Side-chain recognition between a minibinder and a bacterial effector-binding domain

The target is an effector-binding domain-containing protein from Pseudomonadota, possibly one domain of it: MDIKTTDPLTVLSAERRITLGEVATASAELCPAIEQEAQQHGMAISGPWIFVSHGLPQDACTAFRIEFCLPVSASGPYQGDFTLKTLAPMLCAAKQHIGPLRTLFSEGYGPLLQAITDAGHDFSGESREVYRRWHGPDAADNQIEIQFGLQR

The starting design is a 65-residue minibinder: ETRRAVLELDDGAWTLEIVMTRDDDDDDWDVTFTLTRNSDDDDSWPPAFAAFALLAIYYLYNLRR

Structure prediction before any mutation:
Amino acid sequence: MDIKTTDPLTVLSAERRITLGEVATASAELCPAIEQEAQQHGMAISGPWIFVSHGLPQDACTAFRIEFCLPVSASGPYQGDFTLKTLAPMLCAAKQHIGPLRTLFSEGYGPLLQAITDAGHDFSGESREVYRRWHGPDAADNQIEIQFGLQR
Amino acid sequence: ETRRAVLELDDGAWTLEIVMTRDDDDDDWDVTFTLTRNSDDDDSWPPAFAAFALLAIYYLYNLRR
């Protein structure tokens, strides 16, 4: 577990209010569209995908806010279908998960949340997944950084 | 004692099973997570799991008390 404050980032982003069951369809639609928009506007992609979740849904049928954020090197005004903004710093507890998705919970989320609880921190309600390396769900070399926002 | 939760993720493409066990004399829970893929879709984009993870683990940690 690493306690840190994330750096601010310029991102081209889309926000949706959707259920947990809708997230995969939304990402498959939005992520390619955001990349295409960045390329069409001459924005260099400067970092990995960041998926930001706000709030904790009460169940799989309750909508929550999620942002699909692509870090970009951009200057000047943007007019288009998405939002160019600064993703704010977040005080968080972080853990790197290196491995396939099937171990994400047992080796990633579980140990991290246990460490946060044992240290007595309170959650802010914001969390992020940073896809530093993604080669499909079975790839042993995926690298996903899990970040849970903490109360000050 | 054994407590179990099963969550369907990504419209049934994944199942997360969470099993908590403890001995009668032990206050500590052993927690096991099993994430199973039920669909072999060729989707190249990662599914976001953070909100499911928060819900599932928050629920289980409340059960540990």

The site on the target spans helical residues such as S27, E35, F105 and L113, strand residues such as F51, E129 and F148, and loops that include L56 to A60 and W134 to D138. All structures and binding effects described here are computed, and however reasonable they look, none has been measured. Each mutant carries substitutions in the binder and is compared with the baseline, the best design up to that point. The first baseline is the starting design, which has no confidently predicted binding position.

The first mutant, W14L+A53F+L54Y, alters the binder's second strand and two neighbouring positions in its helix. None of the old residues has a contact that can be trusted. The mutant ranks worse and is dropped. Its placement is also uncertain, so no interaction explains the result and no one substitution can be blamed.

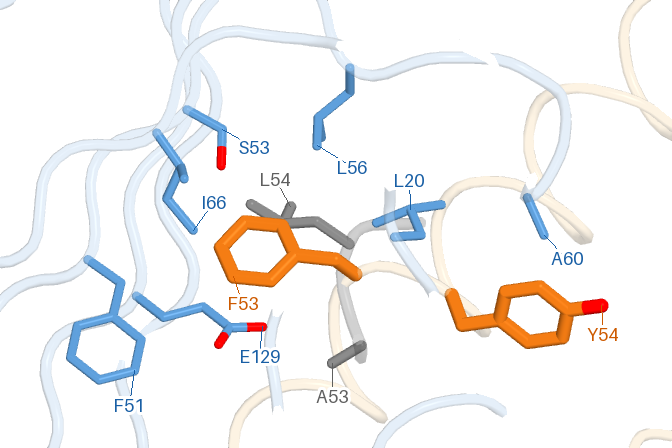
A53F and L54Y near target F51, L56 and E129, with the old binder laid onto the new pose; old side chains are gray, new ones orange and target residues blue. These views use one predicted model apiece and draw its polar contacts as dashes; the text counts only contacts that most of the models share.

F33Y+D43Y changes a phenylalanine in the third strand and an aspartate in the following loop, again with no reliable contacts beforehand. The modelled interface improves, and the mutant becomes the baseline. The binder now takes up a defined position. Its Y33 lies against target F105 and G110, while its Y43 rests on target P137 and makes a backbone hydrogen bond to target W134. Aromatic rings stack well on proline, which may help settle the loop, but this comparison cannot divide the credit.

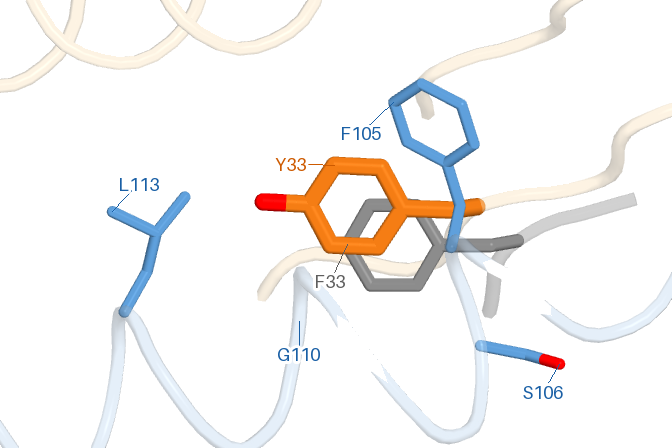
F33Y beside target F105, S106, G110 and L113.

I57R replaces a helix isoleucine that has no consistent contact with the target. The substitution is predicted to be neutral, and the baseline stands. The arginine only grazes target L113 and finds no partner for its charge.

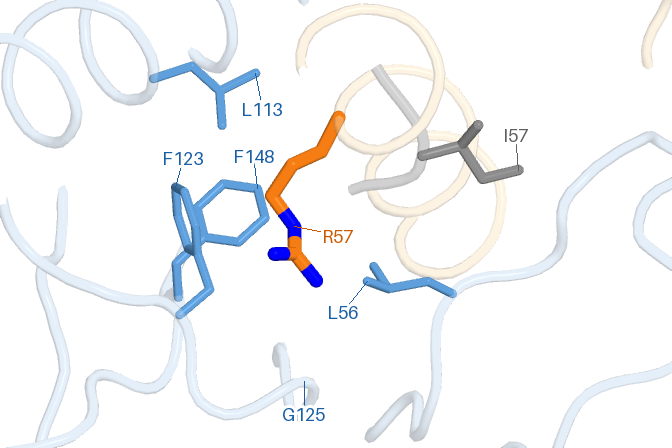
I57R near target L113, F123 and F148, with the old binder laid onto the new pose.

L55Y alters another helix residue that so far has no stable partner. This mutant ranks about level with the baseline and is not kept. The tyrosine reaches target loop residues P57, Q58 and D59, and binder I57 picks up target F123. Added contact evidently need not bring a predicted gain.

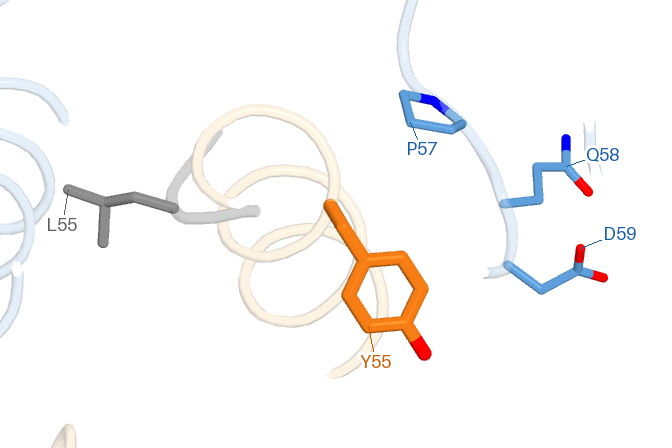
L55Y beside target P57, Q58 and D59, with the old binder laid onto the new pose.

W45Y acts on the binder loop, where the tryptophan touches target C31, P32, E35 and W49. It is predicted to be beneficial and is carried forward. The tyrosine gives up W49, keeps the other contacts and hydrogen-bonds to target E35. A phenol probably suits this spot because its ring can cover the cysteine and proline while its hydroxyl serves the carboxylate.

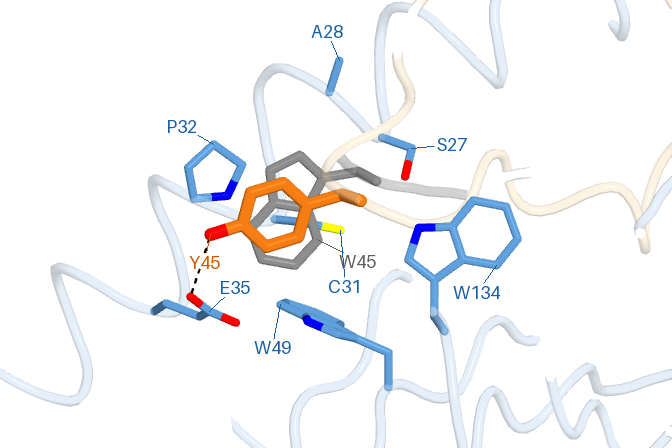
W45Y among target C31, P32, E35 and W49.

L35N+A48N+Y61L spans strand, loop and helix. In the baseline, binder L35 packs against target R102 and F105, A48 against target F51, and Y61 against target F123. The modelled interface deteriorates, and the mutant is discarded. Both asparagines keep the old contacts, with N35 adding a hydrogen bond to the backbone of target L101 and N48 reaching target V23. Binder L61 loses F123, however, and L55 parts from target A60. Burying polar amides or removing the aromatic ring could each be costly, and the effects cannot be separated.

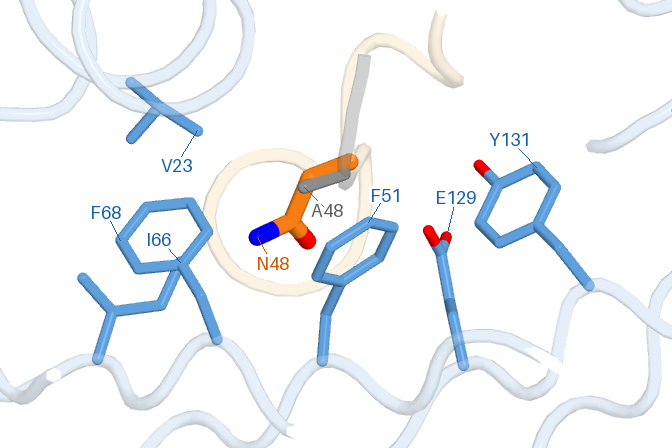
A48N near target V23, F51, E129 and Y131.

W14Y exchanges the second-strand tryptophan, which bridges target L101 and P137. The mutant ranks worse, leaving the baseline unchanged. Tyrosine retains L101 but misses P137, and binder L55 again loses target A60. The larger indole seems better able to span the gap between the target's helix and loop.

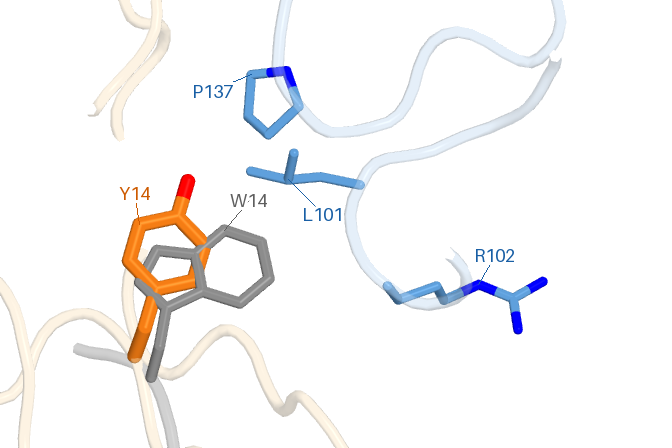
W14Y near target L101, R102 and P137.

In Y33R+L55V, the outgoing tyrosine covers target F105 and G110, and the outgoing leucine, in the present baseline, touches target L20, P57, D59 and A60. The pair is predicted to be deleterious and is set aside. Arginine keeps only F105, and valine only L20 and P57. Elsewhere, binder L35 gains target L101 while I57 loses target L56. Both new side chains cover less of the target, so either may be responsible.

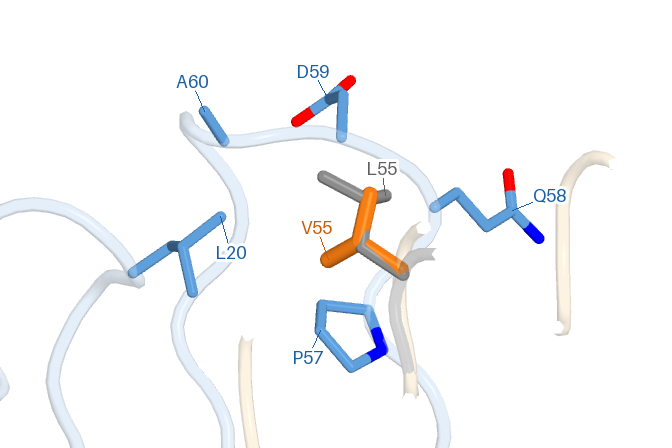
L55V near target L20 and the loop from P57 to A60.

Y59V removes a helix tyrosine that makes no lasting contact. It is predicted to be tolerated, with no advantage, and is not adopted. The valine is equally detached, and binder L55 loses target A60. That same loss accompanied earlier setbacks, so it is unlikely to account for them alone.

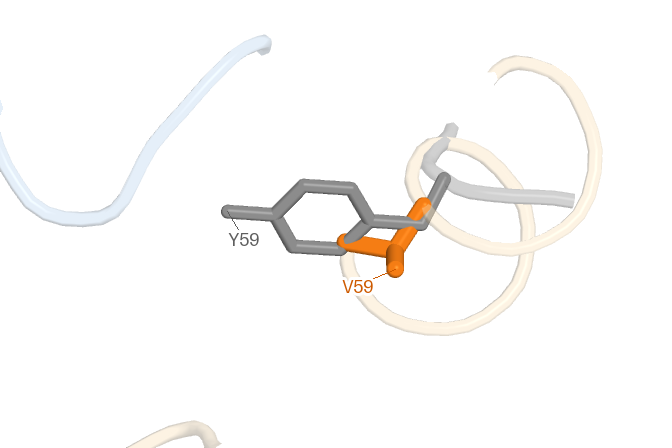
Y59V, with no target residue close enough to be drawn.

F52A cuts back a helix phenylalanine that packs against target L20 and F105. The modelled interface improves, giving a new baseline. Alanine only brushes those residues, so the contacts do not explain the gain. One possibility is that the ring crowds the interface and its removal lets neighbouring side chains sit better.

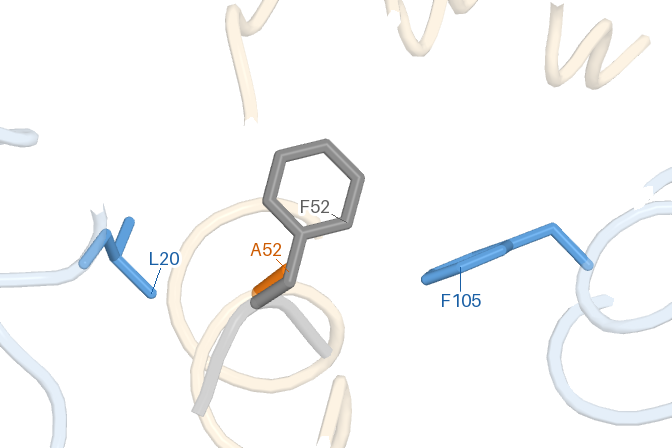
F52A between target L20 and F105.

P46I replaces a loop proline that nestles against target F51, Y131 and W134 and makes a backbone hydrogen bond to target S27. The substitution is predicted to be severely damaging and is rejected. Isoleucine keeps the aromatic neighbours and adds target W49, and binder P47 gains a backbone hydrogen bond to target Y131. But the bond to S27 disappears, binder Y43 loses its bond to W134, and Y45 loses both target C31 and its bond to E35. Proline restricts the backbone, and these scattered losses suggest that it holds the whole loop in shape.

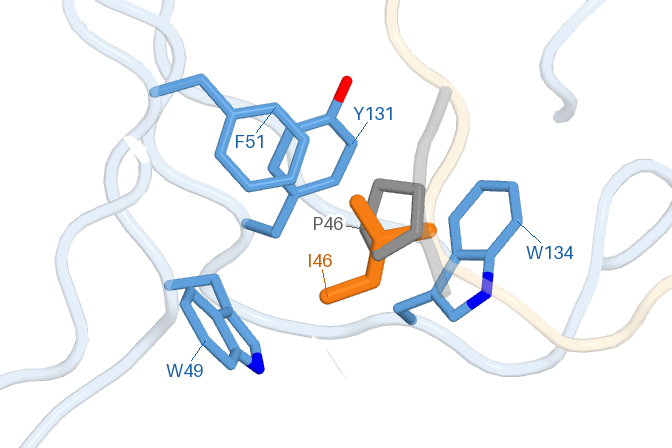
P46I among target W49, F51, Y131 and W134.

L16Y enlarges a second-strand leucine that touches target F105. This mutant ranks worse and is not retained. The tyrosine still touches F105, and binder Y45 regains target W49, so the contacts offer no clear cause. The bulkier, more polar side chain may simply fit less well.

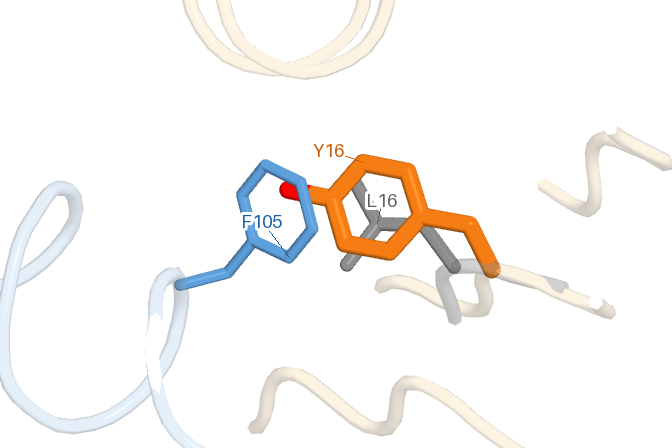
L16Y beside target F105.

A48S+L54M+I57R combines one loop and two helix substitutions. Beforehand, binder A48 touches target F51, L54 touches target S53, L56 and S127, and I57 now lies against target L113, F123 and F148. The combination is predicted to be advantageous and becomes the baseline. Serine keeps F51 and hydrogen-bonds to target E129. Methionine keeps L56 and trades the two serines for F123 and F148, while arginine retains L113 and F123. Binder L55 shifts from target P57 to Q58. A small hydroxyl beside a carboxylate and a flexible nonpolar chain among aromatics are both plausible sources of the gain, but neither is isolated. I57R alone was neutral in an earlier baseline.

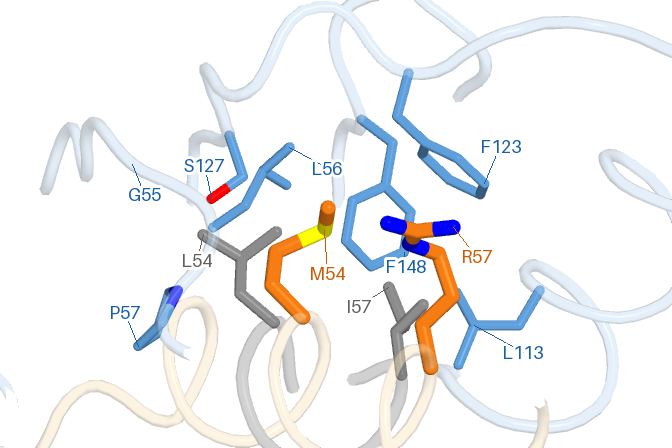
L54M and I57R near target L56, L113, F123 and F148.

Y59V is tried again in this baseline, where the tyrosine lightly touches target Q58 and D59. The mutant ranks better and is kept. Valine makes no persistent contact, so no new interaction accounts for the result. The contrast with its earlier neutrality suggests that the effect depends on the surrounding residues.

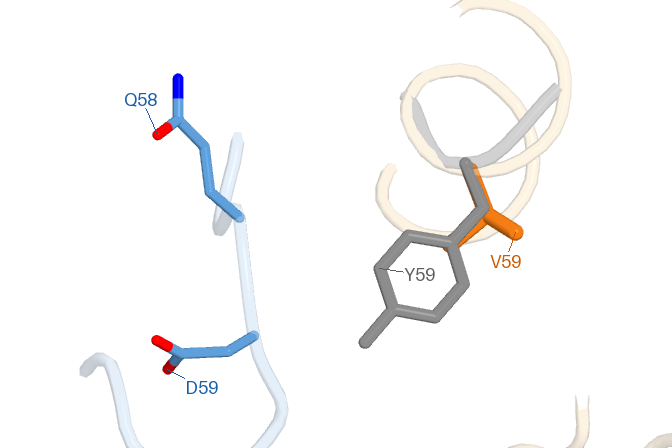
Y59V near target Q58 and D59.

A53V enlarges a helix alanine that sits against target F105, Y109 and F148. The modelled interface deteriorates sharply, and alanine stays. Valine keeps these contacts and adds target L113, but the space probably has room for little more than a methyl group. Its branching also suits a helix poorly. Overfilling would be consistent with the earlier mutant containing A53F, although that one carried other substitutions.

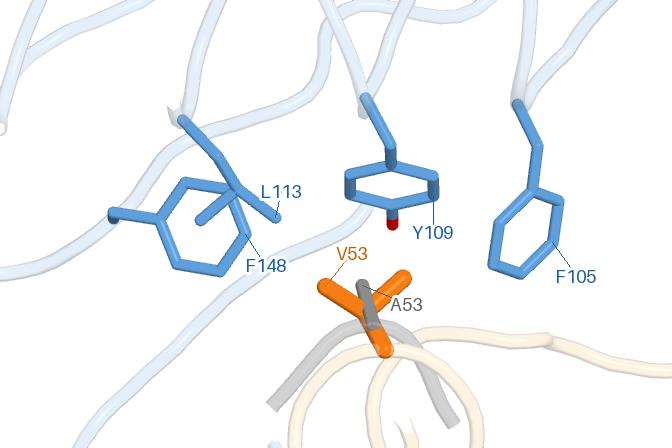
A53V among target F105, Y109, L113 and F148.

Y43D restores the original aspartate in place of the loop tyrosine, which rests on target P137 and bonds through its backbone to target W134. The reversal is predicted to be deleterious, so the tyrosine remains. Aspartate loses P137 and the hydrogen bond, scarcely reaching W134. New hydrogen bonds, from binder D10 to the backbone of target A24 and from the backbone of binder P47 to target Y131, do not compensate. This supports a contribution from Y43 itself, probably through ring packing that steadies the backbone.

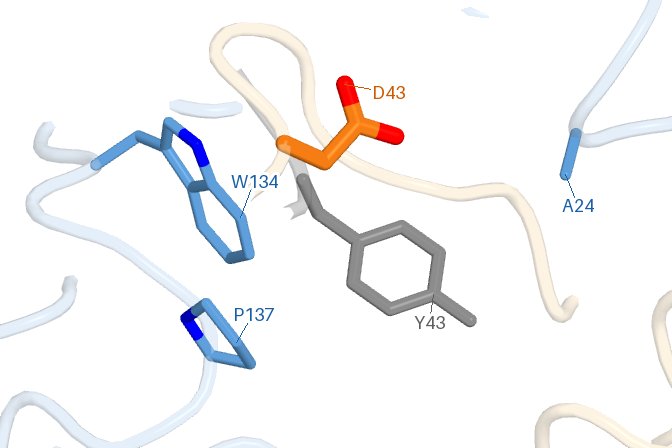
Y43D near target A24, W134 and P137.

The best design overall carries F33Y+D43Y+W45Y+A48S+F52A+L54M+I57R+Y59V. It ranks far better than the start and has a confidently predicted interface.

Its sequence is: ETRRAVLELDDGAWTLEIVMTRDDDDDDWDVTYTLTRNSDDDYSYPPSFAAAAMLARYVLYNLRR

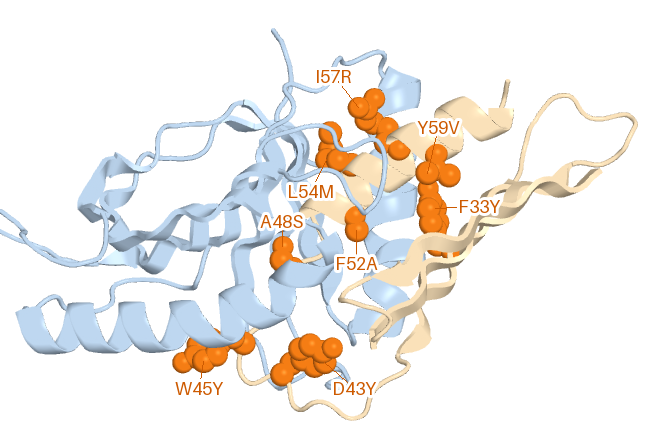
The final complex, with the target pale blue, the binder pale orange and the side chains that differ from the start as orange spheres.

Against this target, the predictions favor a well-shaped loop at binder positions 43 to 50. It wants a ring at 43 over target P137, tyrosine at 45 to pair with target E35, and proline at 46 among target F51, Y131 and W134. Serine at 48 and the backbone of 49 and 50 supply hydrogen bonds to target E129. On the binder's strands, the predictions favor tryptophan at 14 across target L101 and P137, and leucine at 16 beside target F105. Y33 and L35 also cover F105, and binder R37 forms a salt bridge with target D138, though none of these is tested singly.

In the binder's helix, alanine is favored at 52 and 53, and methionine at 54 fits against target L56, F123 and F148 as part of a beneficial combination. The changes most to be avoided are loss of the proline at 46 and added bulk at 53. Extra contacts alone are a poor guide, since both strongly deleterious substitutions touch more of the target's nonpolar side chains than the residues they replace.